# A helical minibinder against an RrF2 family regulator

An isoleucine projects from a target helix at the middle of this site, with three side chains of the starting binder gathered around it. The target is an RrF2 family transcriptional regulator from Pseudomonadota, possibly just one domain, and the 83-residue minibinder meets it with helices 1 and 3. All structures and binding effects here are computed, not measured in a laboratory.

Target: MRLTALTDYALRVLIYAGSHRDRLCTISEIAHAFDISQTHLMKVSELLSQQGWITTVRGKKGGLRLSKEPHLIHLGAVVRSIEPGFALVECLGSNNKCK

Starting binder: DSDELNKILNKFVEKAIKLMQAVIEVMKGKKKNVDAVEEQIKNAIKEVEEEEEKVDDEIIKALIRLVKDIIKFLLKKLKKIKQ

The two are predicted to dock like this:
Amino acid sequence: MRLTALTDYALRVLIYAGSHRDRLCTISEIAHAFDISQTHLMKVSELLSQQGWITTVRGKKGGLRLSKEPHLIHLGAVVRSIEPGFALVECLGSNNKCK
Amino acid sequence: DSDELNKILNKFVEKAIKLMQAVIEVMKGKKKNVDAVEEQIKNAIKEVEEEEEKVDDEIIKALIRLVKDIIKFLLKKLKKIKQ
Repeated sequence: MRLTALTDYALRVLIYAGSHRDRLCTISEIAHAFDISQTHLMKVSELLSQQGWITTVRGKKGGLRLSKEPHLIHLGAVVRSIEPGFALVECLGSNNKCK
Repeated sequence: DSDELNKILNKFVEKAIKLMQAVIEVMKGKKKNVDAVEEQIKNAIKEVEEEEEKVDDEIIKALIRLVKDIIKFLLKKLKKIKQ
């Protein structure tokens, strides 16, 4: 099974933010650190924020930070929130006749 | 057990965070023993690879591989600093 690029980017955002717990991180600096698209990181950050894994702050001095200690972030839940139909795909994939 | 598999994943994510911090310190000139950091990253990659082979859950296995790729990226970044 191949996970989407959004899951990869989510892990990178969480790891980067975890390594800078003393300040907010900008999308631009994370994109530069990992050499990835700001557009994709903006989408990932919105998803992580909607589910409560990160907190975003708007404005010139804005950015993102972890909402929880890294060890308190349930990564299985993060993946399920990013990969649409993940649990549904498992049901359909393992038993197409799953009723 | 999903809780046990998630603990394994969190273990490696926390390891990646500590390695990122070490690489950042090297980049800032605050950590002088670059070879020690490189060895820590290489050992972490070996540890991840060993655990990856033991995990039967395809989803958790795929996530461990993604974390491994991130740790490998840190190694590449560190090697460029050494030049």

That isoleucine is the target's I15. Each step applies substitutions to the incumbent, the best binder so far. Substituted residues always belong to the binder, and the residues they touch to the target.

## The central helix and its flanks

Step 1 is E14T/A16Q. E14 rests on the target's H71 and hydrogen-bonds to its backbone, while A16 touches I15. Put simply, the pair is predicted to make this binder stick much less tightly. T14 has no steady partner, and Q16 still meets I15. Losing H71 may be costly, as may placing an amide against a hydrocarbon side chain.

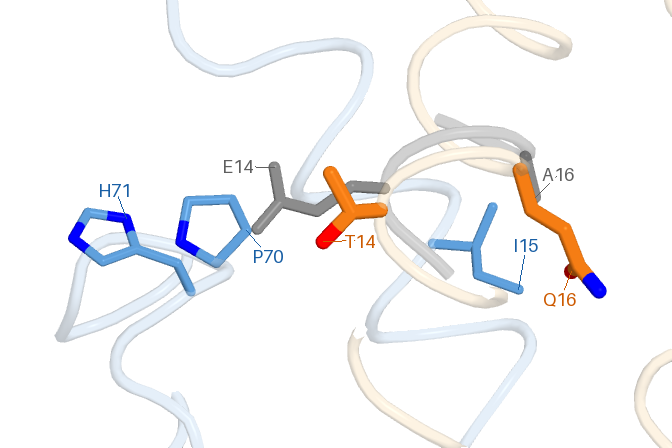
A16Q and E14T near the target's I15, P70 and H71, with old side chains gray, new ones orange and target residues blue. Dashes in these pictures mark polar contacts in a single prediction; the description keeps to bonds found in a majority of the models.

Step 2 is I59L/K77F. I59 touches the target's M1 and F86, and K77 hydrogen-bonds to the A33 backbone. Incorporating both is expected to reduce affinity sharply. L59 keeps only F86, and F77 finds no lasting contact. The altered branching at 59 or an unpartnered ring at 77 could be responsible.

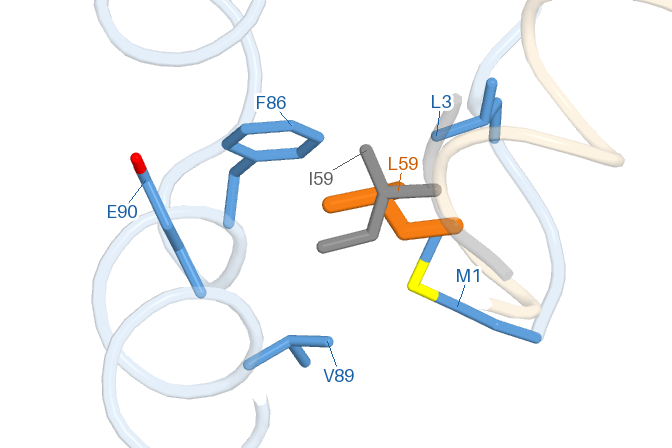
I59L with the target's M1, L3 and F86.

Step 3 is V13L/I24M. V13 contacts the target's L75, and I24 contacts H20. Against the incumbent, the predicted advantage goes to the variant, so both substitutions carry forward. L13 spans I15, I73 and L75, while M24 stays on H20. The binder's N10 also gains a hydrogen bond to the P70 backbone. Leucine's extra carbon plausibly fills a hydrophobic hollow, though M24 may contribute.

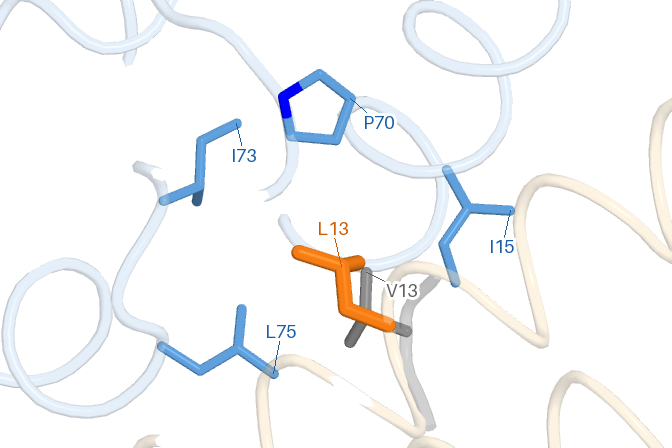
V13L among the target's I15, P70, I73 and L75.

Step 4 is M20I/L63D. M20 lies across the target's I15, Y16 and S19, and L63 against L3, L75 and V79. Owing to this pair, the modelled complex weakens greatly. No reliable binding arrangement emerges, so new contacts cannot be assigned. Burying a carboxylate among three aliphatic side chains is a likely penalty, but M20I may share the blame.

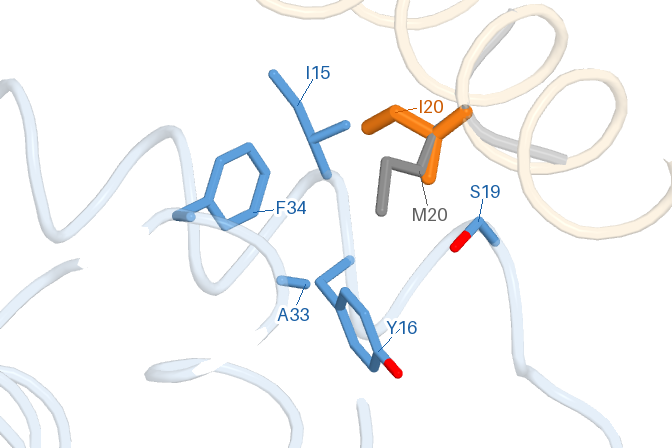
M20I near the target's I15, Y16 and S19, with the variant overlaid on the earlier design's pose.

## Around the target's G18 and P70

Step 5 is N6Q/I17M. N6 grazes the target's H74 and G76, while I17 touches I15, G18, S19 and P70. The variant is predicted to stick more tightly and becomes the incumbent. Q6 settles against H74, M17 keeps the old partners except S19, and the binder's E14 picks up P70. Flexible methionine may fit well over glycine, which has no side chain, although its effect is not separated from that of Q6.

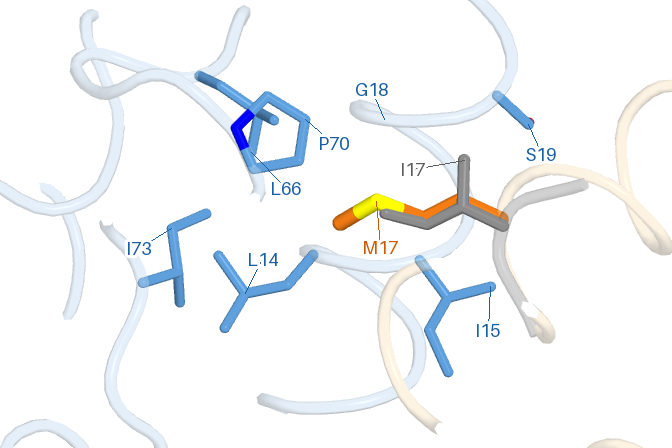
I17M beside the target's I15, G18, S19 and P70.

Step 6 is M17F/L63M. M17 covers the target's I15, G18 and P70, and L63 touches L3, L75 and V79. Incorporating these substitutions is expected to reduce affinity. F17 adds L14, and M63 trades L3 for G76. The binder's N10 loses its hydrogen bonds to the P70 and I73 backbone, suggesting that the new shapes disturb the neighbouring fit.

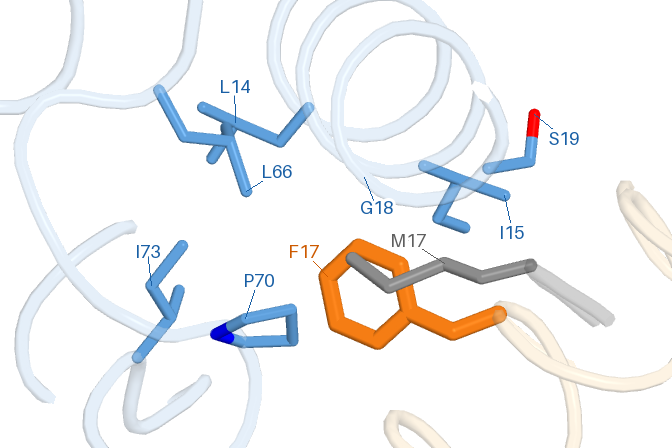
M17F with the target's L14, I15, G18 and P70.

Step 7 is M20I/K28Q. M20 now touches the target's I15, Y16, S19 and F34, and K28 sits near the similarly charged R23. In predicted binding, the incumbent has a large advantage. I20 keeps all four partners and Q28 has none, so local contacts explain little. Farther away, the binder's N10 and L13 both let go of I73. A β-branched residue at 20 may shift the helix.

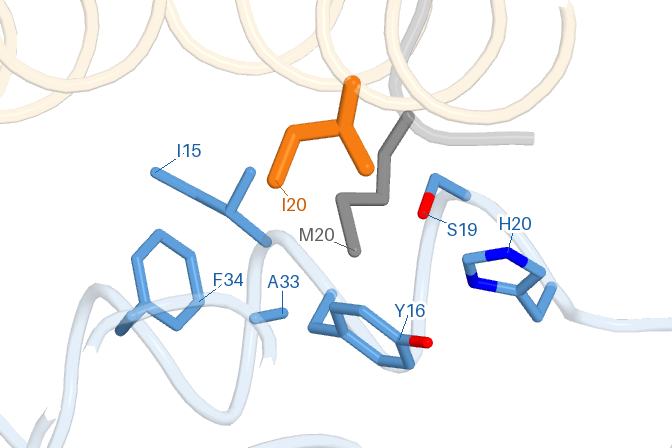
M20I against the target's I15, Y16, S19 and F34.

Step 8 is E14W/M17I/Q21T. E14 touches the target's P70 and H71, M17 lies over G18 and its neighbours, and Q21 meets S19. Owing to the trio, the computed complex weakens. W14 keeps only P70, I17 adds S19, and T21 hardly reaches S19. Poorer coverage of H71 and S19 by positions 14 and 21 is one possible cause.

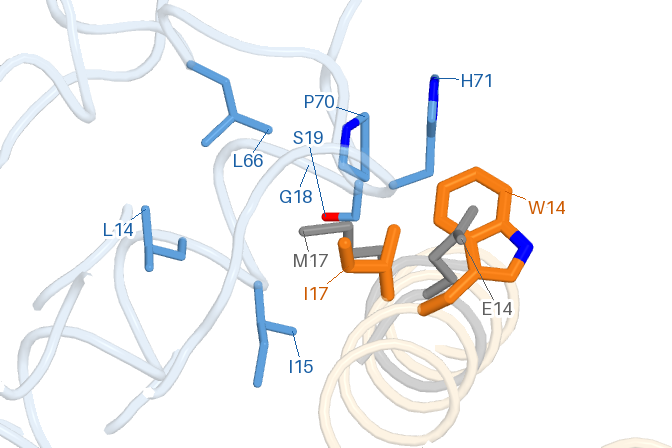
M17I and E14W near the target's I15, G18, P70 and H71.

## The hydrophobic floor

Step 9 is L13F/A62G. L13 contacts the target's I15, I73 and L75, and A62 contacts L3. Put simply, this binder is predicted to stick about as before, and the incumbent stays. F13 keeps all three partners and adds L14, while G62 only brushes L3. The hollow seems to accept a ring, though a gain at one position could mask a loss at the other.

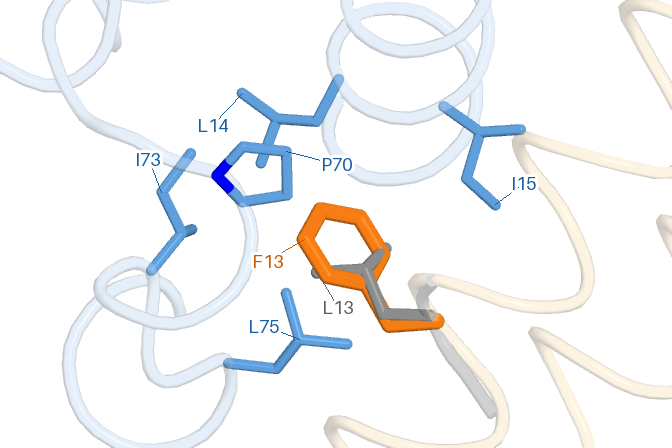
L13F among the target's L14, I15, I73 and L75.

Step 10 is L13S/Q21N/I70K. L13 occupies that hollow, Q21 meets the target's S19, and I70 touches L11, R12, I15 and F34. Incorporating all three is expected to reduce affinity severely. The binder has no dependable placement. Serine removes nonpolar bulk, and lysine brings positive charge into a mostly hydrophobic patch beside R12, so either could undo the fit.

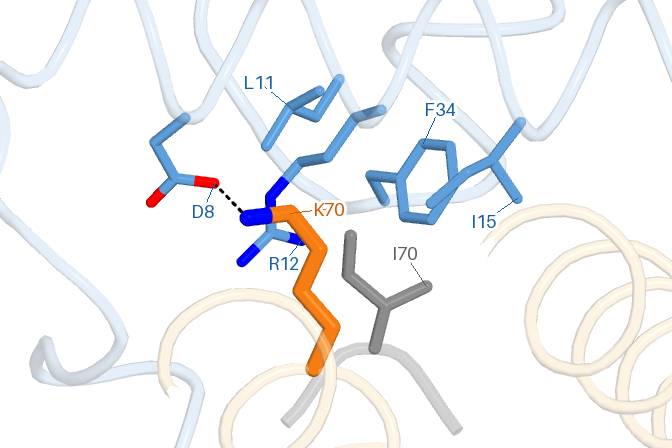
I70K near the target's L11, R12, I15 and F34.

Step 11 is M17L/A62L. M17 touches the target's I15, G18 and P70, and A62 touches L3. The predicted comparison strongly favors the incumbent. Both leucines keep those partners, but the binder's L13 loses I73 and N10 moves a backbone hydrogen bond from P70 to H71. Crowding at either position is possible, though the contacts do not account for so large a drop.

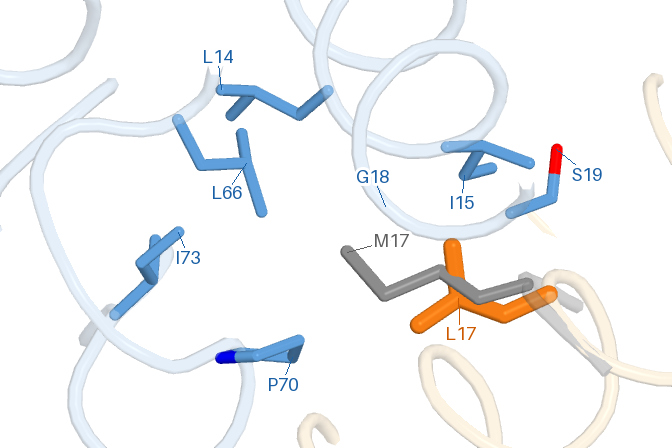
M17L beside the target's I15, G18 and P70.

Step 12 is M17S/M24Y/F73D. M17 covers the target's G18 patch, M24 meets H20, and F73 lies against A33 and F34. Owing to these substitutions, the modelled complex weakens greatly. S17 hydrogen-bonds to the I15 backbone but loses P70, Y24 moves to Y16, and D73 forms a salt bridge with R12. The new polar bonds apparently do not repay the lost nonpolar packing.

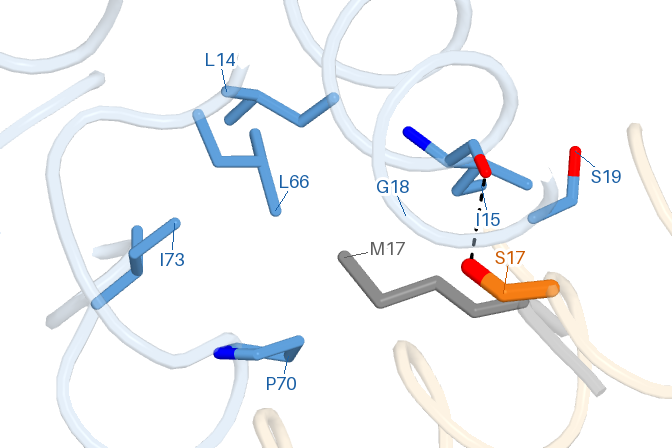
M17S with the target's I15, G18, S19 and P70.

## The stretch from P70 to G76

Step 13 is D1S/E14I/V67I. D1 has no steady partner, E14 rests on the target's P70 and H71, and V67 skims L11 and L75. The variant is predicted to stick more tightly, and all three substitutions carry forward. The partners remain the same, so contacts alone do not explain the gain. Isoleucine at 14 may cover the two rings without the cost of partly burying a charge, while I67 could improve the binder's own packing.

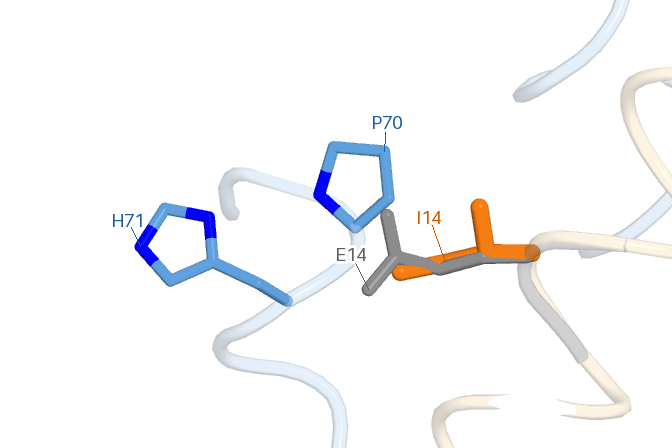
E14I against the target's P70 and H71.

Step 14 is N10S/A16W. N10 hydrogen-bonds to the target's backbone at P70 and I73 and touches H71, while A16 meets I15. Incorporating the pair is expected to reduce affinity sharply. S10 keeps only the I73 bond, W16 just grazes I15 and L75, and the binder's L13 loses I15. Serine is probably too short to bridge both sites, and tryptophan may be too bulky.

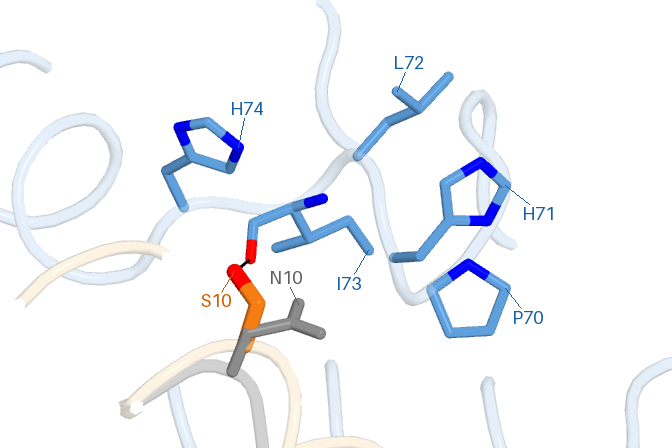
N10S beside the target's P70, H71 and I73.

Step 15 is Q6N/K77S. Q6 now hydrogen-bonds to the target's backbone at G76, and K77 does so at A33. Against the incumbent, predicted binding is roughly a tie, and neither substitution is kept. N6 hardly meets G76, and S77 has no lasting partner. These peripheral bonds seem to add little, perhaps because water readily replaces them.

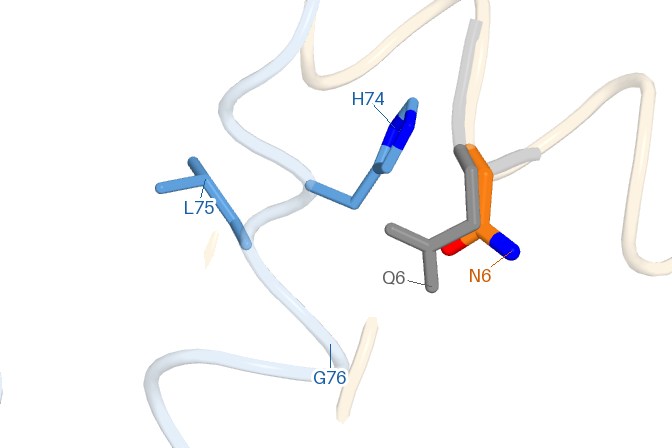
Q6N near the target's H74, L75 and G76.

## The patches at I15 and Y16

Step 16 is L13A/M24I. L13 touches the target's I15, I73 and L75, while M24 now meets Y16 and H20. Owing to the pair, the computed complex weakens. I24 keeps both partners, but A13 loses I73 and only brushes the others. The binder's M20 also loses I15, and Q21 loses S19. An underfilled hollow at 13 is the likeliest explanation.

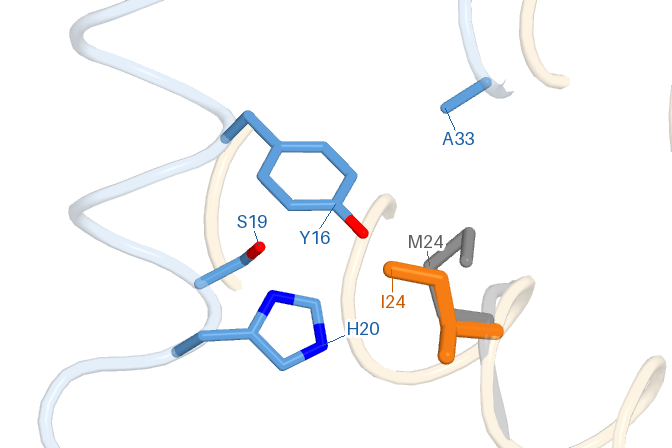
M24I with the target's Y16, S19 and H20.

## What this target wants

The best design comes from step 13 and carries D1S/N6Q/V13L/E14I/I17M/I24M/V67I. Its interface is modelled with confidence, and it is predicted to bind far better than the starting binder.

Final binder: SSDELQKILNKFLIKAMKLMQAVMEVMKGKKKNVDAVEEQIKNAIKEVEEEEEKVDDEIIKALIRLIKDIIKFLLKKLKKIKQ

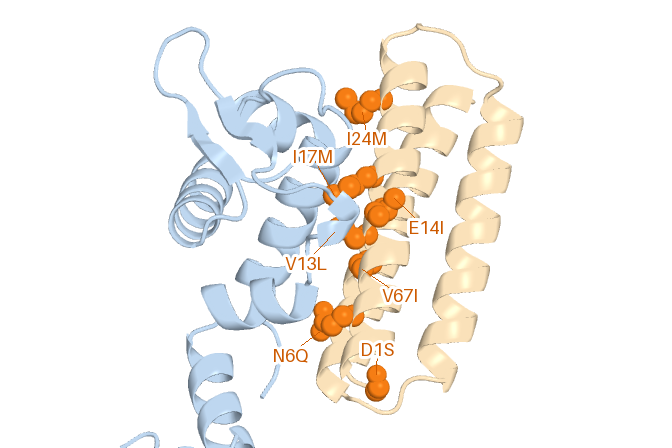
The whole final complex, with the target pale blue, the binder pale orange and side chains that differ from the start as orange spheres.

The predictions favor close nonpolar packing around the target's I15 and L75, with the caution that every substitution was tested alongside others. On binder helix 1, they favor leucine or possibly phenylalanine at 13, isoleucine at 14, a small alanine at 16, and flexible methionines at 17 and 20. The polar contact most worth keeping appears to be the binder's N10, which bridges the target backbone at P70 and I73.

On helix 3, the favored design keeps hydrophobic I59, L63, L66, I70 and F73 along the target's surface from F86 and L3 across L11 to F34. The hydrogen bonds from binder positions 6 and 77 look dispensable. The predictions argue against charges at 63, 70 or 73, small residues at 13, larger ones at 16 and isoleucine at 20, and against trading nonpolar packing for new polar bonds.